Refining a nanobody against a Sulfobacillus phage portal protein

The starting design is a nanobody that sits against a mostly helical surface of a phage portal protein from Sulfobacillus, making contact with all three CDR loops. The target sequence may be just one domain of that protein. Every structure and effect on binding here is computed, not measured.

Target: MEFKDHGLALRPVRIDDGSILYKILAYAHEVYRRCMRGELSYARKMIIGLAEYAVEGWHMEAGRLPEGSKAEGGRTVLDPWQLNMLDAWNPCGDAKAVLGTMTGMVPELSRLNIELSKITGCDPKTETWQRAWELVI

Starting nanobody: QVQLVETGGGLVQAGGSLRLSCATSGFTVRPLIMGWYRQAPGKERELVASITRRGIIIYADSVKGRFTISRDNAKNTISLEMNSLKPDDTAVYYCNIFQITENAEENWGQGTQVTVSS

A model of the two together, with the target as the first chain:
């Protein structure tokens, strides 16, 4: 499964009173639950969803508008390090490998949670964030 | 203050073994992810192995079956057992931890050189 130019669409994700934070944590829980049940195709789709939240976060961090802005606001304006991260977030393999992919995403998703919270004036809820990840990784 | 101190690096012939150790201290919360990275001259730093609080272990494909990461929570150490070493494993190896406090905090050791001669 490739994340480069292949269909990773920007979705309209609004920053509000923690909704993006809870959506990320909900997807993480679904990755864990689906992996424990052996439902890897679904778990991999949830990994793609987490990657899409990261892309949206990068655009917001750069001051780019969500869906409906200029066309270059999509995936084609990402920096090389961001594209390299997307390439590394490849959820191939068994349940352990899928959970390993999610584990590799945690530092960047955590950095984005904190930076976007600063930008929007929201509480990053870092204790809740840490505790939620402890449940699934 | 968080401190990470690596030991166990050195010069070894191809096919040989080394054990790296990382003494960790100074945490205000227990780390979420701990691991080893390496950087060869002229290359970007890459993950070698990591272990989470729940014991999820990740290995780079290039080291699977040859390297083993472990931790000892009582001694606050993480270790990397490296067997069947190849010249391509030559690099500076860094201990790393990740935790979430008021910030997303990533801490690195000073690094220890591993040189594998052919």
């Amino acid at each position: 499964m490739e994340f480069k130019d292949h269909g990773l669409a920007l979705r309209p994700v609004r920053i509000d009173d923690g909704s993006i934070l809870y959506k990320i944590l909900a997807y993480a829980h679904e990755v864990y639950r689906r992996c424990m049940r052996g439902e890897l195709s679904y778990a991999r789709k949830m990994i793609i969803g987490l990657a899409e939240y990261a892309v949206e976060g990068w655009h917001m961090e750069a001051g780019r508008l969500p869906e409906g802005s200029k066309a270059e606001g999509g995936r084609t304006v990402l920096d090389p390090w961001q594209l390299n991260m997307l390439d590394a977030w490849n959820p191939c393999g068994d349940a352990k490998a899928v959970l390993g992919t999610m584990t590799g995403m945690v530092p960047e998703l955590s950095r984005l949670n904190i930076e976007l919270s600063k930008i929007t004036g929201c509480d990053p809820k870092t204790e809740t964030w840490q505790r939620a990840w402890e449940l699934v990784i | 203050q968080v401190q990470l101190v690596e030991t166990g690096g050195g010069l070894v012939q191809a096919g040989g073994s080394l054990r790296l150790s990382c003494a960790t201290s100074g945490f205000t919360v227990r780390p979420l992810i701990m691991g080893w990275y390496r950087q060869a001259p002229g290359k970007e730093r890459e993950l070698v192995a990591s272990i989470t609080r729940r014991g999820i272990i990740i290995y780079a494909d290039s080291v699977k079956g040859r390297f083993t990461i472990s931790r000892d929570n009582a001694k606050n150490t993480i270790s990397l057992e490296m067997n069947s070493l190849k010249p391509d494993d030559t690099a500076v190896y860094y201990c790393n931890i990740f935790q979430i406090t008021e910030n997303a905090e990533e801490n690195w050791g000073q690094g220890t050189q591993v040189t594998v001669s052919s």

Residues are numbered sequentially along each chain, without an antibody scheme. The binder's CDR1 and CDR2 gather around the target's last residue, Ile137, while CDR3 lies along the helical stretch from target Pro107 to Gln130. Each round alters the best design so far, called the parent. Substituted residues are always the binder's, and the residues they touch are the target's.

Round one makes Phe98→Trp and Ile100→Leu in CDR3. Phe98 rests on Pro107 and Ser110, while Ile100 packs against Ser110, Thr126, Trp129 and Gln130, with a backbone hydrogen bond to Gln130. Our model estimates that the pair diminishes binding, so the parent stays. No reliable pose emerges, and either the larger ring or leucine's different branching could be responsible.

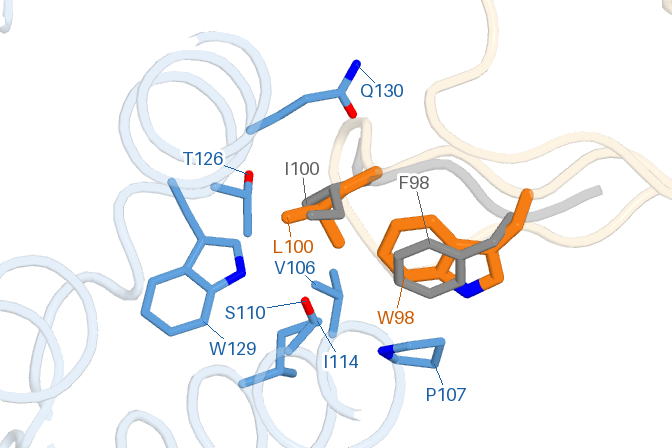
Phe98→Trp and Ile100→Leu near target Pro107, Ser110 and Trp129, with old side chains gray, new ones orange and target residues blue. These views use one predicted model apiece and draw its polar contacts as dashes; the text follows the consensus of the predictions, so the two can differ.

Round two makes Ile58→Thr in CDR2, where isoleucine lies against Gly100 and Thr103. Following this substitution, the binder is predicted to bind more strongly, and it becomes the parent. Threonine only grazes Gly100, so added contact cannot explain the gain. A smaller, more polar residue may simply suit this edge of the interface.

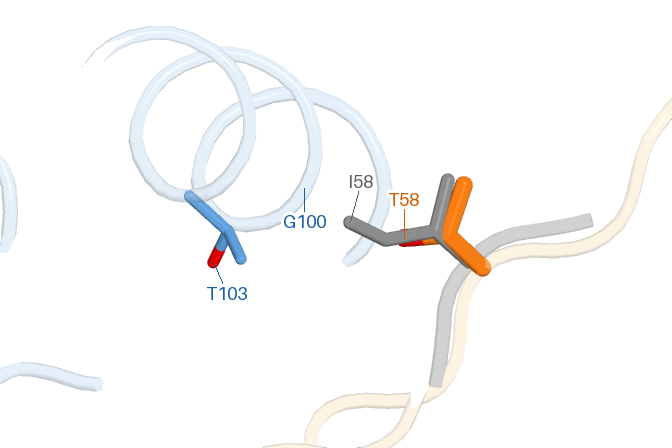
Ile58→Thr beside target Gly100 and Thr103.

Round three makes Ile33→Val in CDR1, where isoleucine touches Thr103, Pro107 and Ile137. Probably, this leaves the binder holding far less tightly in the model, and the parent is kept. Valine reaches only Thr103. Isoleucine's extra carbon seems necessary to bridge the target's helix and its tail.

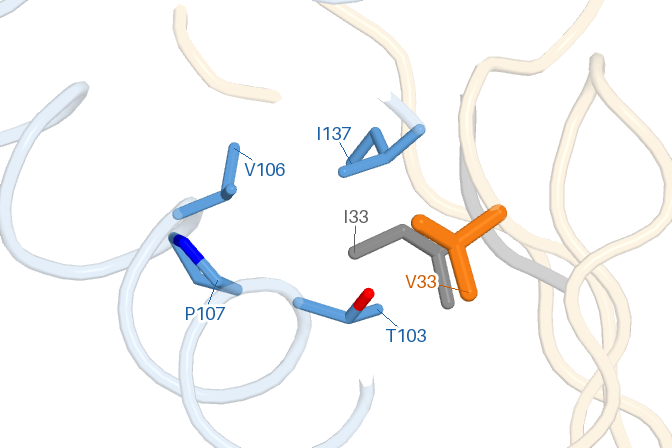
Ile33→Val among target Thr103, Pro107 and Ile137.

Round four combines Ile33→Val, at that same bridging position, with Arg54→Trp in CDR2. Arg54 hydrogen bonds to Tyr32 and the backbones of Leu135 and Ile137, and packs along the target's tail. Our model estimates that the pair greatly diminishes binding, and it is dropped. The complex has no dependable pose. Valine was already costly alone, so tryptophan's share is unclear.

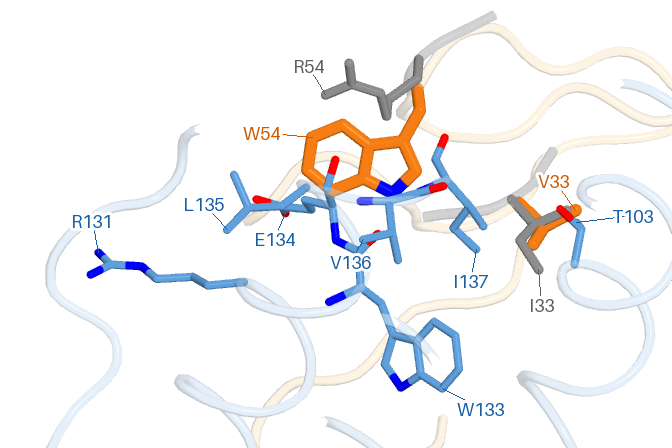
Arg54→Trp and Ile33→Val laid onto the parent's pose, near target Thr103, Leu135 and Ile137.

Round five makes Thr52→Ser in CDR2 and Asn103→Lys in CDR3. Thr52 packs on Thr103 and Ile137 and hydrogen bonds to the latter's backbone, while Asn103 just brushes Ile114. With these substitutions, the binder is expected to bind about as strongly as before, so the parent stands. Serine loses Thr103 but keeps its hold on Ile137, suggesting that the hydroxyl matters more than the methyl. Lysine stays peripheral, and binder Arg53 gains a backbone hydrogen bond to Ile137.

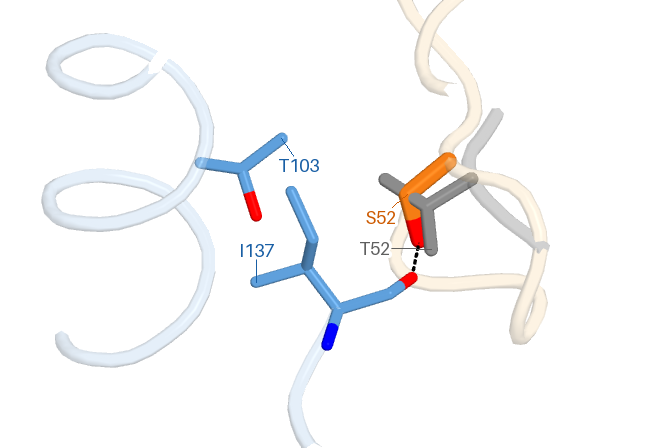
Thr52→Ser beside target Thr103 and Ile137.

Round six makes Leu32→Trp in CDR1 and Ala104→Tyr in CDR3. Leu32 nestles against Trp133, Glu134 and Ile137, and Ala104 against Ser110. The pair probably leaves the binder far less tightly bound in the model, and is discarded. No credible pose is found. Either large ring could crowd a spot that fits a smaller side chain.

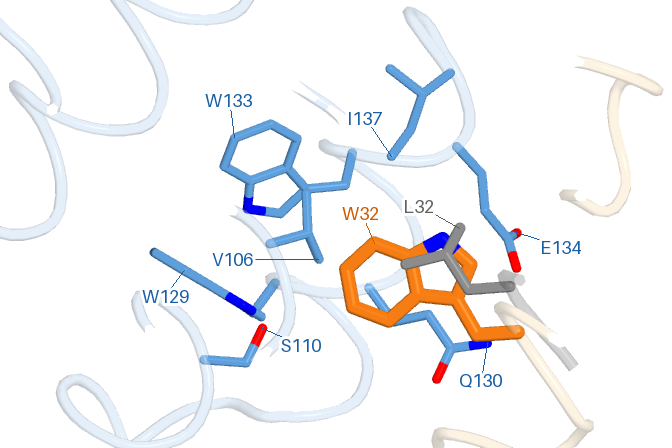
Leu32→Trp near target Trp133, Glu134 and Ile137.

Round seven makes Ile100→Leu and Ala104→Pro. Both old residues touch Ser110, with Ile100 extending to Thr126, Trp129 and Gln130. Our model estimates a large drop in binding, so the parent remains. The pose is uncertain. Proline may distort CDR3, though leucine has now featured in two setbacks.

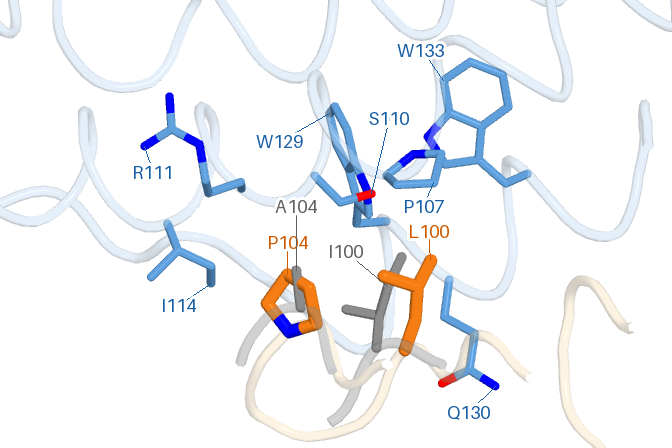
Ile100→Leu and Ala104→Pro near target Ser110, Trp129 and Gln130.

Round eight makes Arg54→Tyr and Phe98→Ile. The arginine links Tyr32 to the target's tail, and the phenylalanine covers Pro107 and Ser110. After these changes, predicted binding is far weaker, and neither is kept. Without a trustworthy pose the cause is open, but tyrosine cannot reproduce arginine's spread of hydrogen bond donors, and isoleucine lacks a flat face for proline.

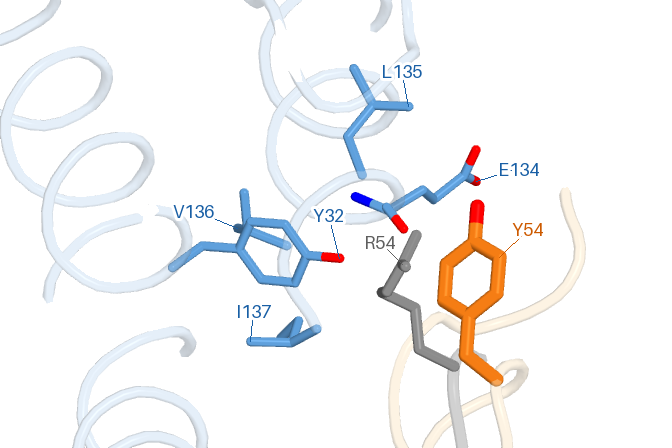
Arg54→Tyr laid onto the parent's pose, near target Tyr32, Leu135 and Ile137.

Round nine makes Thr52→Leu and Thr58→His. Thr52 hydrogen bonds to Ile137, while Thr58 skims Gly100. Probably, the pair leaves a much looser predicted hold, and the parent stays. The model cannot place the binder with confidence. Leucine removes a hydroxyl, and both substitutions add bulk where space may be short.

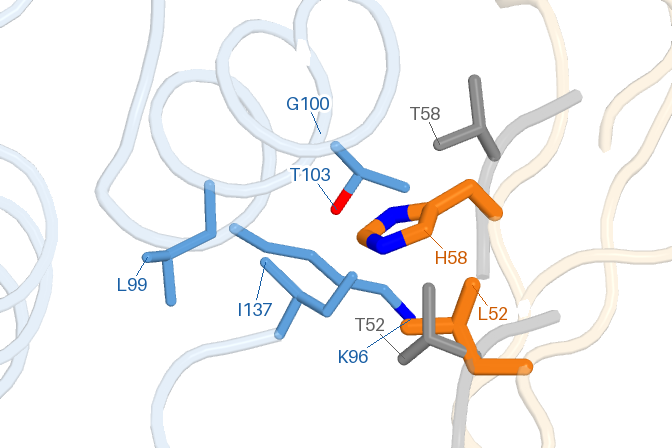
Thr52→Leu and Thr58→His near target Gly100, Thr103 and Ile137.

Round ten makes Thr52→Arg and Gly55→Phe in CDR2. Both old residues adjoin Ile137, the threonine closely and the glycine faintly. Our model estimates that binding is sharply diminished, and the variant is set aside. It yields no convincing pose. Arginine may be too long here, or the loop may need glycine's flexibility to turn.

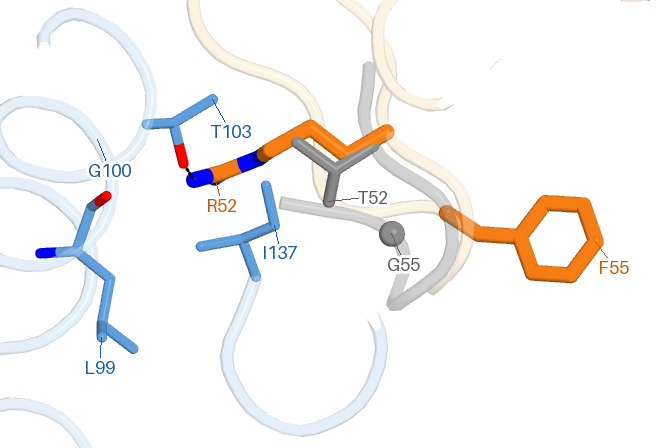
Thr52→Arg and Gly55→Phe near target Thr103 and Ile137.

Round eleven makes Leu32→Ile and Phe98→Tyr. Leucine contacts Trp133, Glu134 and Ile137, and phenylalanine contacts Pro107 and Ser110. Following the changes, the binder is predicted to bind about as well as before, leaving the parent in place. Ile32 keeps the same partners, and Tyr98 keeps Pro107. Binder Ile100 gains Trp133 but loses Ser110, Thr126 and its bond to Gln130. Similar shapes seem tolerated, with some rearrangement.

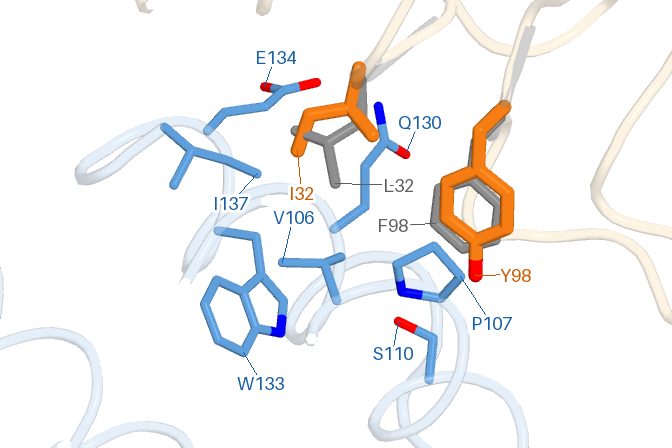
Leu32→Ile and Phe98→Tyr near target Pro107, Ser110 and Trp133.

Round twelve makes Arg54→Gly and Thr101→Gln. Arg54 holds Tyr32 and the tail, while Thr101 in CDR3 makes a backbone hydrogen bond to Thr126. The likely result in the model is far looser binding, so the parent is retained. No firm pose appears. Glycine removes all of arginine's side chain contacts, a plausible cause, although glutamine may contribute.

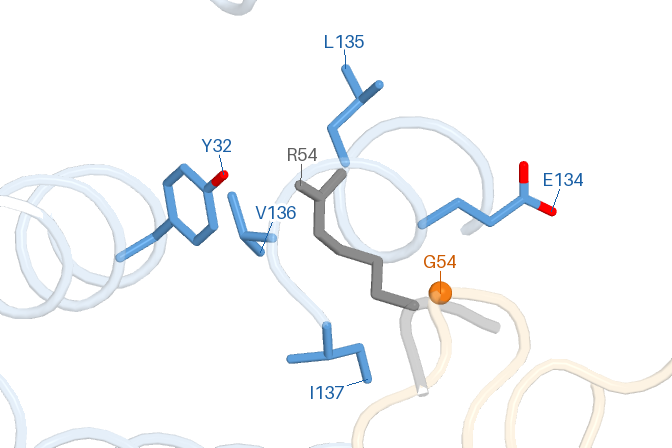
Arg54→Gly near target Tyr32, Leu135 and Ile137.

Round thirteen makes Asn103→Lys and Glu106→Met in CDR3. Asn103 lightly touches Ile114, and Glu106 has no lasting contact. Our model estimates that the pair greatly boosts binding, and this becomes the parent. Methionine packs on Pro107, while lysine still only brushes Ile114. Trading a charge for a flexible nonpolar chain beside proline is a plausible explanation, especially as lysine brought no evident gain in round five, but methionine is never tested alone.

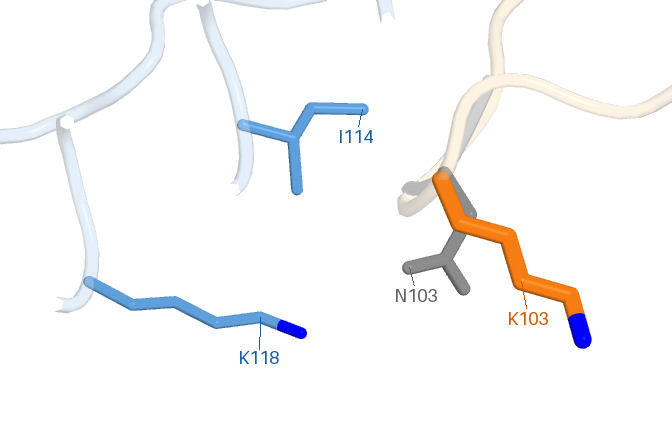
Asn103→Lys near target Ile114 and Lys118.

Round fourteen makes Ile100→Tyr and Ala104→Thr. Both old residues sit on Ser110, and Ile100 also meets Thr126, Trp129 and Gln130. Following this pair, the binder is expected to bind far more weakly, and the new parent stays. Tyrosine reaches Ile114 and hydrogen bonds to Asn113 but loses Gln130. Thr104 makes no stable contact, and binder Thr101 loses its bond to Thr126. The added bulk may displace CDR3, costing more than the new contacts return.

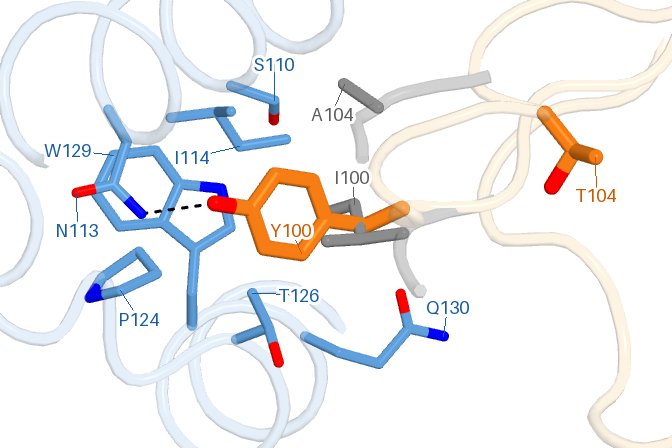
Ile100→Tyr and Ala104→Thr near target Ser110, Asn113, Thr126 and Gln130.

Round fifteen makes Thr52→Ser and Arg53→Val. Thr52 touches Thr103 and bonds to Ile137. Arg53, which formed a salt bridge with Glu134 in the starting design, only grazes Ile137 in this parent. Probably, the pair leaves the binder holding more tightly in the model, and both are kept. Serine preserves the bond to Ile137, and valine lightly touches Glu134 and Ile137. These contacts do not explain the gain, though shedding a long, underused side chain may help.

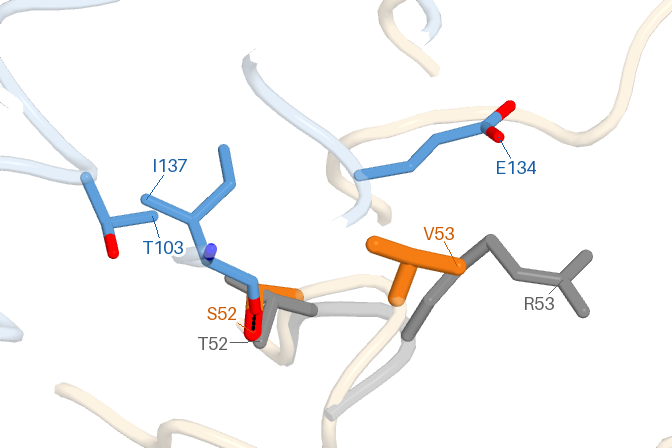
Thr52→Ser and Arg53→Val near target Thr103, Glu134 and Ile137.

This last design is the best overall, carrying Thr52→Ser, Arg53→Val, Ile58→Thr, Asn103→Lys and Glu106→Met. It has a confidently modelled interface and is predicted to bind far better than the start.

Final nanobody: QVQLVETGGGLVQAGGSLRLSCATSGFTVRPLIMGWYRQAPGKERELVASISVRGIITYADSVKGRFTISRDNAKNTISLEMNSLKPDDTAVYYCNIFQITEKAEMNWGQGTQVTVSS

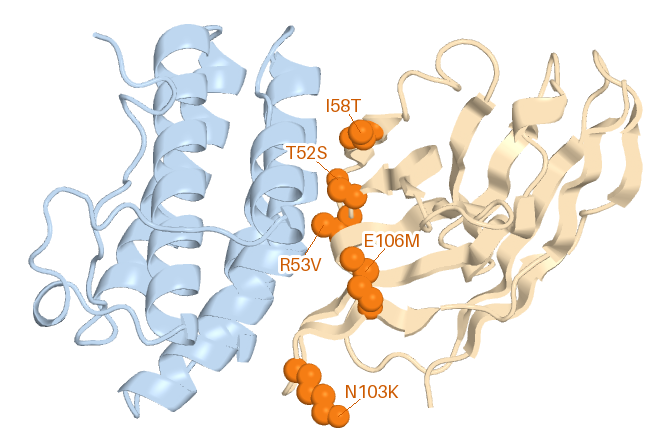
The final complex, with the target pale blue, the binder pale orange and side chains that differ from the start as orange spheres.

The predictions favor a binder that grips the target's tail around Ile137 and covers the helix at Pro107. At the tail, they favor a small hydroxyl residue at binder position 52, arginine at 54 reaching target Tyr32, and leucine or isoleucine at 32 against target Trp133. Around Pro107, they favor the binder's Ile33, phenylalanine or tyrosine at 98, and methionine at 106, which arrives together with Lys103. Binder Ile100 and Ala104 fit the neighboring helical surface, with backbone bonds from positions 100 and 101 to target Gln130 and Thr126. Modest side chains seem to suit binder positions 53 and 58.

The predictions argue most directly against shortening binder Ile33. They also disfavor replacing Arg54 or Ile100 and adding bulk at 32, 52 or 104, although that evidence comes from paired substitutions.